Designing an antibody against a DUF2635 protein

An arginine on a helix of the target, a DUF2635 domain-containing protein from Burkholderiales, hydrogen-bonds to the backbone of the starting antibody's third heavy-chain loop. Beside it lie leucine, tyrosine and cysteine, bordered by charged residues. All structures and binding outcomes here are computed rather than measured.

Target: MKIKPAPGLKVRDPVTKQFIGDEHEADERDLYWHCRLRDGDVVPADSQEEPVDPVTSRNSGAKA

Starting antibody Fv: VH: EVQLQQSGVELVRAGSSVKMSCKASGYSFSESLINWVKQRPGQGLEWIGYNWPPFDIIAYNEKFKGKTTLTVDKSSSTAYMQLRSLTSEDSAVYFCARLDFDKPRTWDEYWGQGTTLTVSS VL: DIQMTQIPSSLSASLGDRVSISCRASQDIDDMLNWYQQKPDGTIKLLIYFASRLQSGVPSRFSGSGSGTDYSLTISNLEQEDIATYFCQQLLKSPSTFGGGTKLEIK

Structure prediction before any mutation:
Amino acid sequence: MKIKPAPGLKVRDPVTKQFIGDEHEADERDLYWHCRLRDGDVVPADSQEEPVDPVTSRNSGAKA
Amino acid sequence: EVQLQQSGVELVRAGSSVKMSCKASGYSFSESLINWVKQRPGQGLEWIGYNWPPFDIIAYNEKFKGKTTLTVDKSSSTAYMQLRSLTSEDSAVYFCARLDFDKPRTWDEYWGQGTTLTVSS
Amino acid sequence: DIQMTQIPSSLSASLGDRVSISCRASQDIDDMLNWYQQKPDGTIKLLIYFASRLQSGVPSRFSGSGSGTDYSLTISNLEQEDIATYFCQQLLKSPSTFGGGTKLEIK
């Protein structure tokens, strides 16, 4: 599945330790990424989004 | 509370197949992930795979991919695991576990009682 | 695959004791670690999820700690019902893997 960080966030792949881009290919078998989708840290790569209140924006990912 | 009922003890011949069941009661099956785990006598736990019906996702441990088939009957809230080409290595207790994690930052997991499979030659 | 090394393999302690069980991953698993209890009758339940979060209905004498590659389950004030085998599980990367288990006995 293809994902990207939610608006205003930086998200790290916990395996590679690299920040993910706007077309990150996540293994849909890995529950880690489903948790990140559920928690709102990442969104589908084809999602259309606008900036929201920055109080919810922060660095997340590797330690989420 | 969530209850999972697994099918009873299975005694089967080597070379045959078996299909065991895991039925949820008291709760909707539509949002749950169903994990399957193997435990051989005197040994630890081994992840087989999961079926996640709402998303049409089935994940296998590669070790079990040629051995197992995971299916779900949504109308009866029952998950199934079929094992084929049985050998003595398949003799074990097999567990299903229901995982609900639809709410942010939660993880609600409940286990069935296990199905004991004995494979005879 | 991520290997999970669990120490000790067995443990004997007295009622009221405080004990700890160690689980080490072969790589950083980002707190994606669960702890399970298997009673002598074979039944399994979740105790701790995401390294430190207590499952509903689990007594507060159970606690989880650690990060990165090193995690611990601590049981305070041991009770007779705590006789069980305890397992850790990593959930970061498929295939999910378990530690070898720790059998706890009360003397």

HC and LC mark the antibody's heavy and light chains, and numbered residues without either label belong to the target. Numbering is sequential along each chain. Each mutant is built from, and compared with, the incumbent, the best design so far.

The first mutant has glutamine in place of HC Thr106, tyrosine in place of HC Trp107 and glutamate in place of LC Met32. The threonine's backbone bonds to Arg38, the tryptophan covers Leu31 and Cys35, and the methionine meets Tyr32. Predicted affinity decreases sharply, and no reliable binding arrangement emerges. Disturbed hydrophobic packing is a plausible cause, though no edit is isolated.

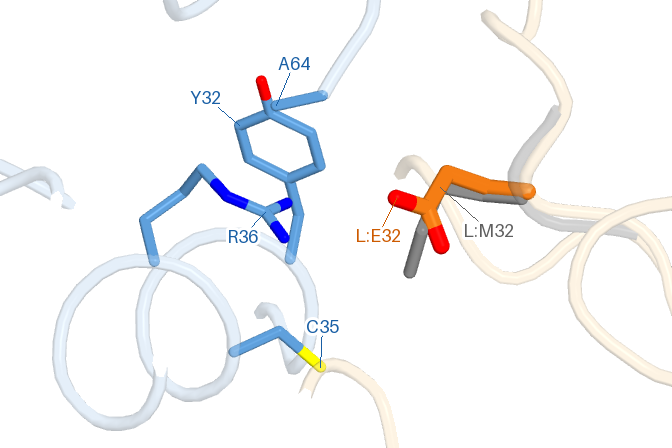
Glutamate in place of LC Met32, overlaid on the earlier pose near Tyr32 and Cys35, with the old side chain gray, the new orange and target residues blue. Here and below, any dashes link polar atoms that lie close in one sampled model; only those that persist from model to model count as bonds in the text.

Next comes leucine in place of HC Pro104, which only grazes Arg38 and Asp39. The edit is expected to hurt. The complex becomes uncertain, perhaps because proline's rigid ring helps shape this loop, CDR-H3.

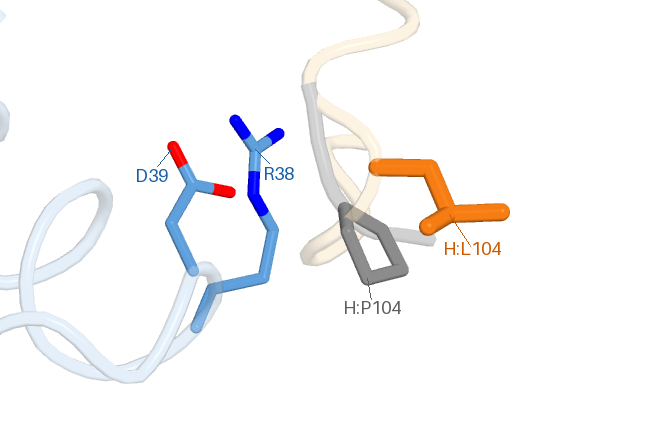
Leucine in place of HC Pro104, overlaid on the earlier pose near Arg38 and Asp39.

Arginine in place of HC Lys103 comes with phenylalanine in place of LC Asp30 and threonine in place of LC Ser94. The lysine's backbone bonds to Arg38, and the aspartate touches Pro14 and hydrogen-bonds to Tyr32. The serine meets Arg29, its backbone bonding to target Asp30. Predicted affinity is far lower. Without a dependable structure, crowding by larger side chains is only a guess.

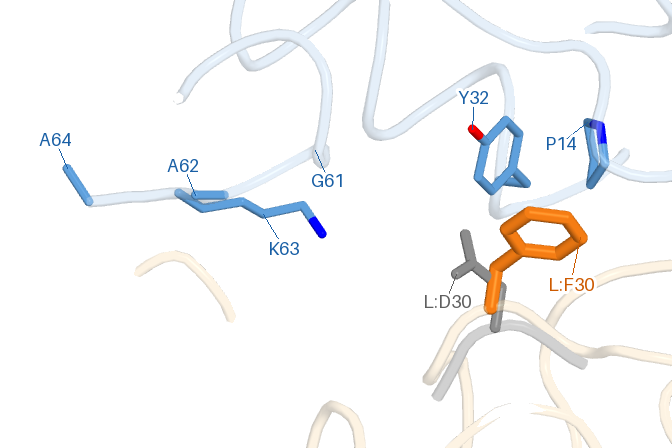
Phenylalanine in place of LC Asp30, near Pro14 and Tyr32.

Another mutant puts histidine in place of HC Tyr50, threonine in place of HC Pro104 and isoleucine in place of LC Leu91. The tyrosine lies against Arg29 and Leu31 and bonds to Glu28's backbone, while the others make only glancing contact. This combination is predicted to be very harmful. Its placement is unresolved, but losing the proline may again contribute.

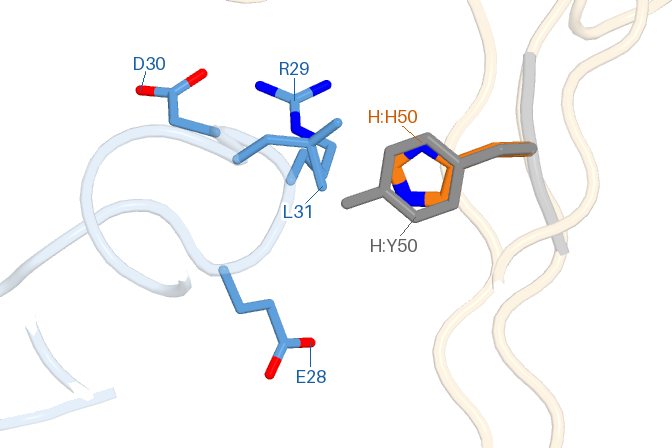
Histidine in place of HC Tyr50, overlaid on the earlier pose near Glu28, Arg29 and Leu31.

Serine in place of HC Arg105 and aspartate in place of HC Thr106 join alanine in place of LC Asp30 and tryptophan in place of LC Ser94. The arginine forms salt bridges with Asp39 and Asp41, and the others bond to Arg38, Tyr32 and target Asp30, respectively. Predicted affinity decreases greatly. No trustworthy contacts emerge, though a more negative loop might suit the nearby aspartates poorly.

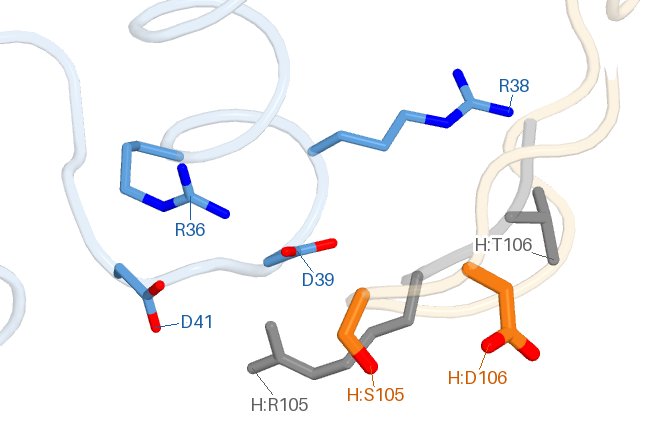
Serine in place of HC Arg105 and aspartate in place of HC Thr106, near Arg38, Asp39 and Asp41.

A single edit puts glutamate in place of LC Asp30, the neighbor of Pro14 and Tyr32. Predicted affinity is lower. The binding geometry is uncertain, but the same charge on a longer side chain seems to fit less well.

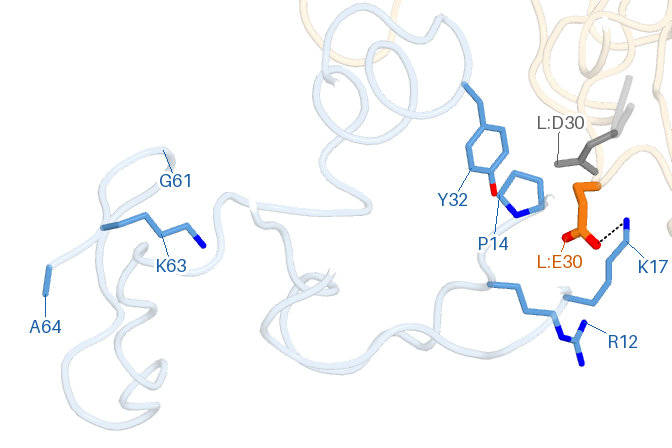
Glutamate in place of LC Asp30, near Pro14, Lys17 and Tyr32.

Valine in place of LC Asp30 alters the same contact with Pro14 and Tyr32. Predicted affinity increases, and this mutant becomes the incumbent. Valine rests against both rings without the hydrogen bond, suggesting that a compact nonpolar group suits them. The gain comes even though HC Arg105 loses its Asp41 salt bridge and Asp39 packing, and HC Trp107 leaves Cys35.

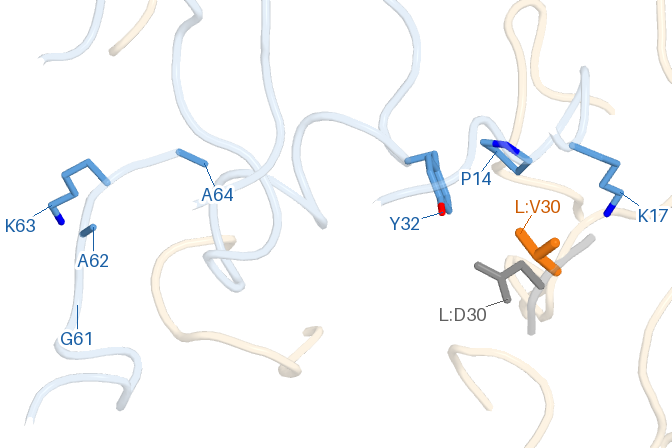
Valine in place of LC Asp30, near Pro14 and Tyr32.

The next mutant has tyrosine in place of both HC Phe55 and LC Phe50, aspartate in place of LC Leu92 and glycine in place of LC Ser94. HC Phe55 has no lasting contact, LC Phe50 meets Cys35, the leucine covers Pro14 and Tyr32, and the serine's backbone bonds to target Asp30. Together these are expected to hurt badly. The complex is unresolved, but placing a charge against those rings may be costly.

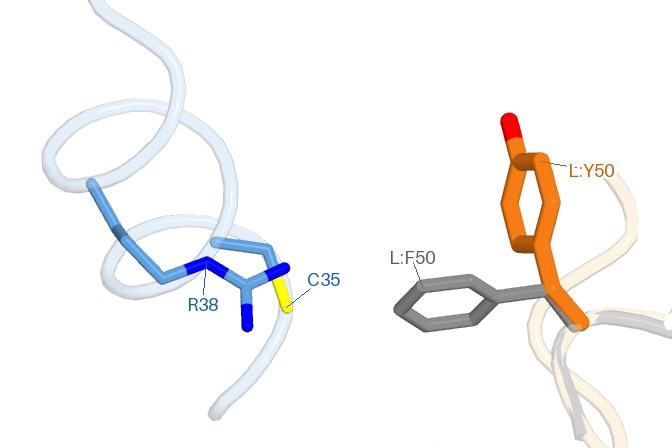
Tyrosine in place of LC Phe50, overlaid on the earlier pose near Cys35 and Arg38.

Leucine in place of HC Phe101 is paired with asparagine in place of LC Leu91. The phenylalanine contacts His34, Cys35 and Arg38, while LC Leu91 brushes Leu31 and Tyr32. Predicted affinity decreases. The new leucine meets His34 and bonds through its backbone to Arg38, and the asparagine grazes Leu31. The antibody shifts, bringing HC Phe55 onto Arg29 and His34 and HC Ile57 onto Arg29. These contacts may not compensate for HC Tyr50 losing Arg29 and Leu31.

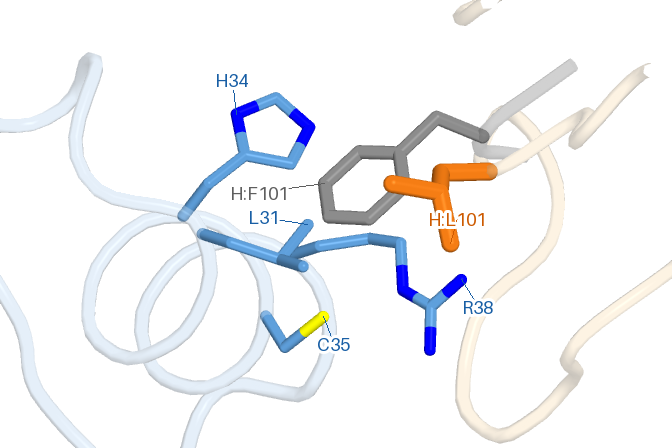
Leucine in place of HC Phe101, near His34, Cys35 and Arg38.

Proline in place of HC Lys103 and glutamate in place of HC Thr106 change residues whose backbones bond to Arg38. Predicted affinity is much lower, with no settled pose. Proline may distort the loop, although the glutamate could also be responsible.

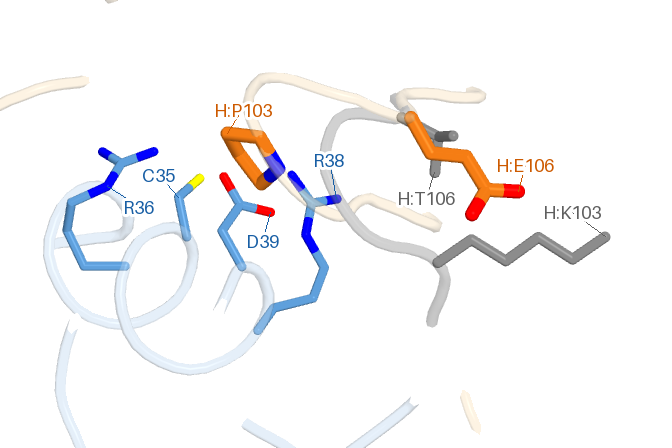
Proline in place of HC Lys103 and glutamate in place of HC Thr106, overlaid on the earlier pose near Arg38 and Asp39.

Now leucine in place of HC Tyr50 accompanies lysine in place of HC Pro54 and leucine in place of HC Phe101. In the incumbent, the tyrosine touches Arg29 and Leu31 and bonds to Arg29's backbone. The proline has no steady partner, and the phenylalanine meets His34, Cys35 and Arg38. Predicted affinity is higher, so all three edits carry forward. HC Leu50 and HC Lys54 make no lasting contact, HC Leu101 bonds through its backbone to Arg38, and HC Trp107 regains Cys35. Those gains may help, but HC Leu101 also appears in a losing mutant and cannot take sole credit.

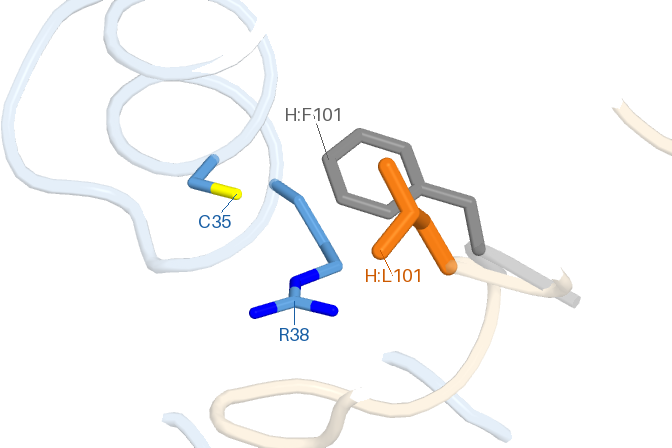
Leucine in place of HC Phe101, near Cys35 and Arg38, with the old binder overlaid on the new pose.

Glycine in place of HC Asp102 comes with valine in place of LC Ser94. The aspartate skims Arg38, while the serine contacts Arg29 and target Asp30. The pair is predicted to be helpful and joins the incumbent. Both new residues keep the old contacts, and HC Ile57 reaches Arg29. So little changes that the contacts offer no clear explanation.

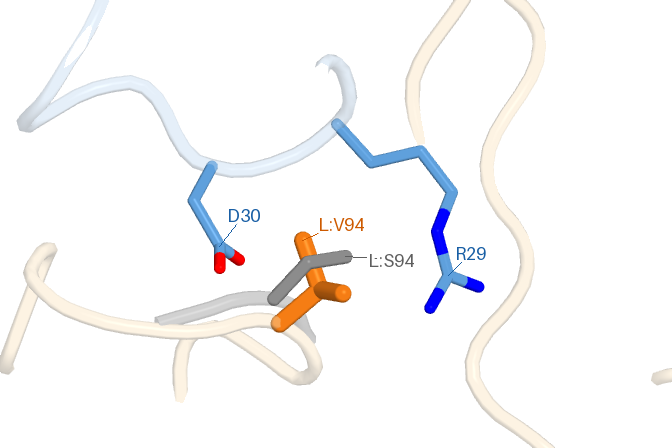
Valine in place of LC Ser94, near Arg29 and target Asp30.

Tyrosine in place of HC Leu50 is combined with lysine in place of HC Phe55, asparagine in place of LC Asp31 and leucine in place of LC Lys93. The old HC residues graze Arg29 and His34, respectively. The aspartate lacks a steady contact, and LC Lys93 lies against target Asp30. Predicted affinity increases, giving a new incumbent. The restored tyrosine covers Arg29 and Leu31 and bonds to Arg29's backbone, while LC Leu93 finds Val15. HC Lys55 only brushes His34, and LC Asn31 has no regular partner. The new packing plausibly outweighs HC Ile57 leaving Arg29 and LC Phe50 leaving Cys35.

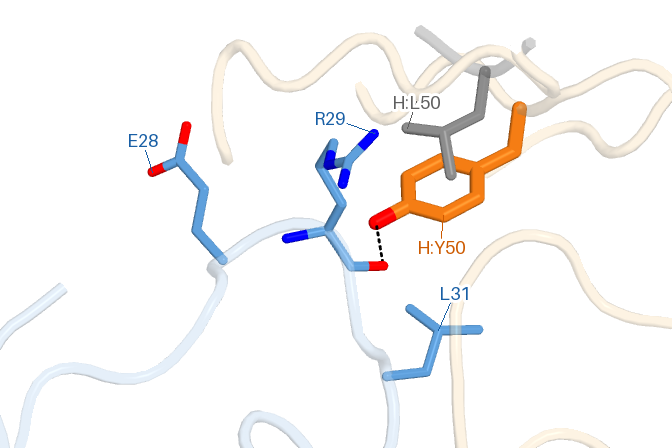
Tyrosine in place of HC Leu50, near Glu28, Arg29 and Leu31.

Glycine in place of HC Arg105 changes a residue that now engages only Asp39, through its own backbone. Predicted affinity is about the same, and the incumbent stays. Glycine keeps that hydrogen bond, which probably explains why the side chain is dispensable here.

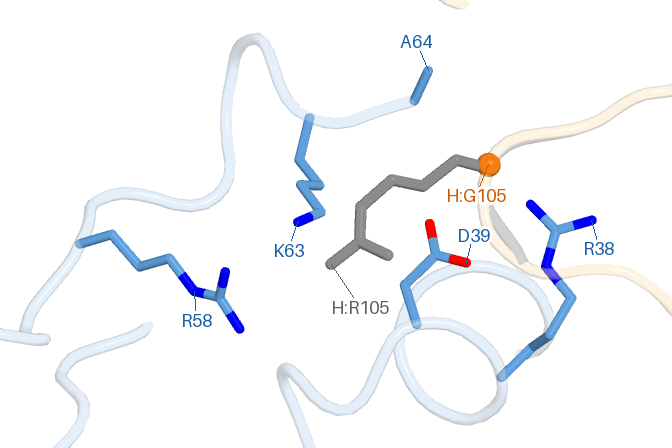
Glycine in place of HC Arg105, near Arg38 and Asp39.

Another mutant has proline in place of HC Leu99, lysine in place of HC Leu101, serine in place of HC Gly102 and leucine in place of HC Lys103. HC Leu99 brushes Leu31, HC Leu101 meets Cys35, and the glycine skims Arg38, which bonds to the backbones of HC Leu101 and HC Lys103. Predicted affinity decreases steeply. No credible pose remains, possibly because the loop no longer presents its backbone to Arg38.

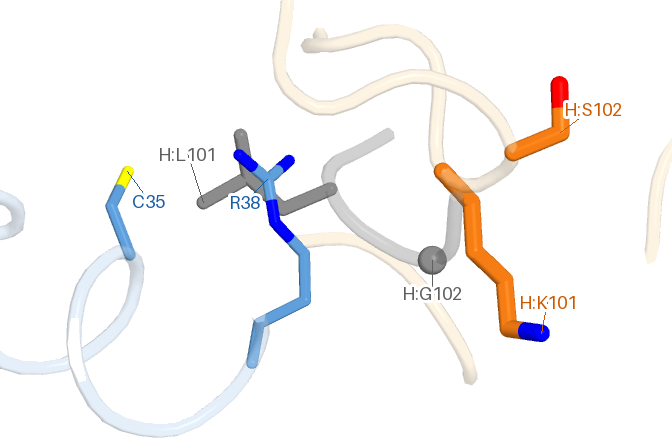
Lysine in place of HC Leu101 and serine in place of HC Gly102, overlaid on the earlier pose near Cys35 and Arg38.

The best design carries HC Lys54, HC Lys55, HC Leu101, HC Gly102, LC Val30, LC Asn31, LC Leu93 and LC Val94. Its interface is confidently modelled, and its predicted affinity is far higher than the start's.

Final design: VH: EVQLQQSGVELVRAGSSVKMSCKASGYSFSESLINWVKQRPGQGLEWIGYNWPKKDIIAYNEKFKGKTTLTVDKSSSTAYMQLRSLTSEDSAVYFCARLDLGKPRTWDEYWGQGTTLTVSS VL: DIQMTQIPSSLSASLGDRVSISCRASQDIVNMLNWYQQKPDGTIKLLIYFASRLQSGVPSRFSGSGSGTDYSLTISNLEQEDIATYFCQQLLLVPSTFGGGTKLEIK

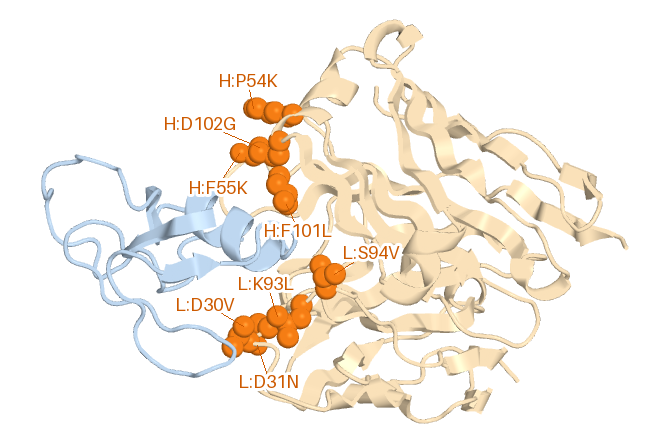
The final complex, with the target pale blue, the binder pale orange and side chains that differ from the start as orange spheres.

The predictions favor a binder that offers backbone hydrogen bonds to Arg38 from HC positions 101, 103 and 106, and to Asp39 from HC 105, where glycine serves about as well as arginine. They favor aromatic cover around Leu31 from HC Tyr50, HC Trp52 and HC Trp107. Nonpolar side chains suit Pro14 and Tyr32, with LC Val30 the best-supported edit, alongside LC Met32 and LC Leu92. At the edges, LC Leu93 meets Val15, LC Val94 meets Arg29, and LC Asp28 pairs with Lys17. The predictions argue against acidic side chains facing Pro14 and Tyr32, against replacing HC Pro104 and, less certainly because those edits come in groups, against changing HC Lys103 or HC Thr106 in the loop that holds Arg38.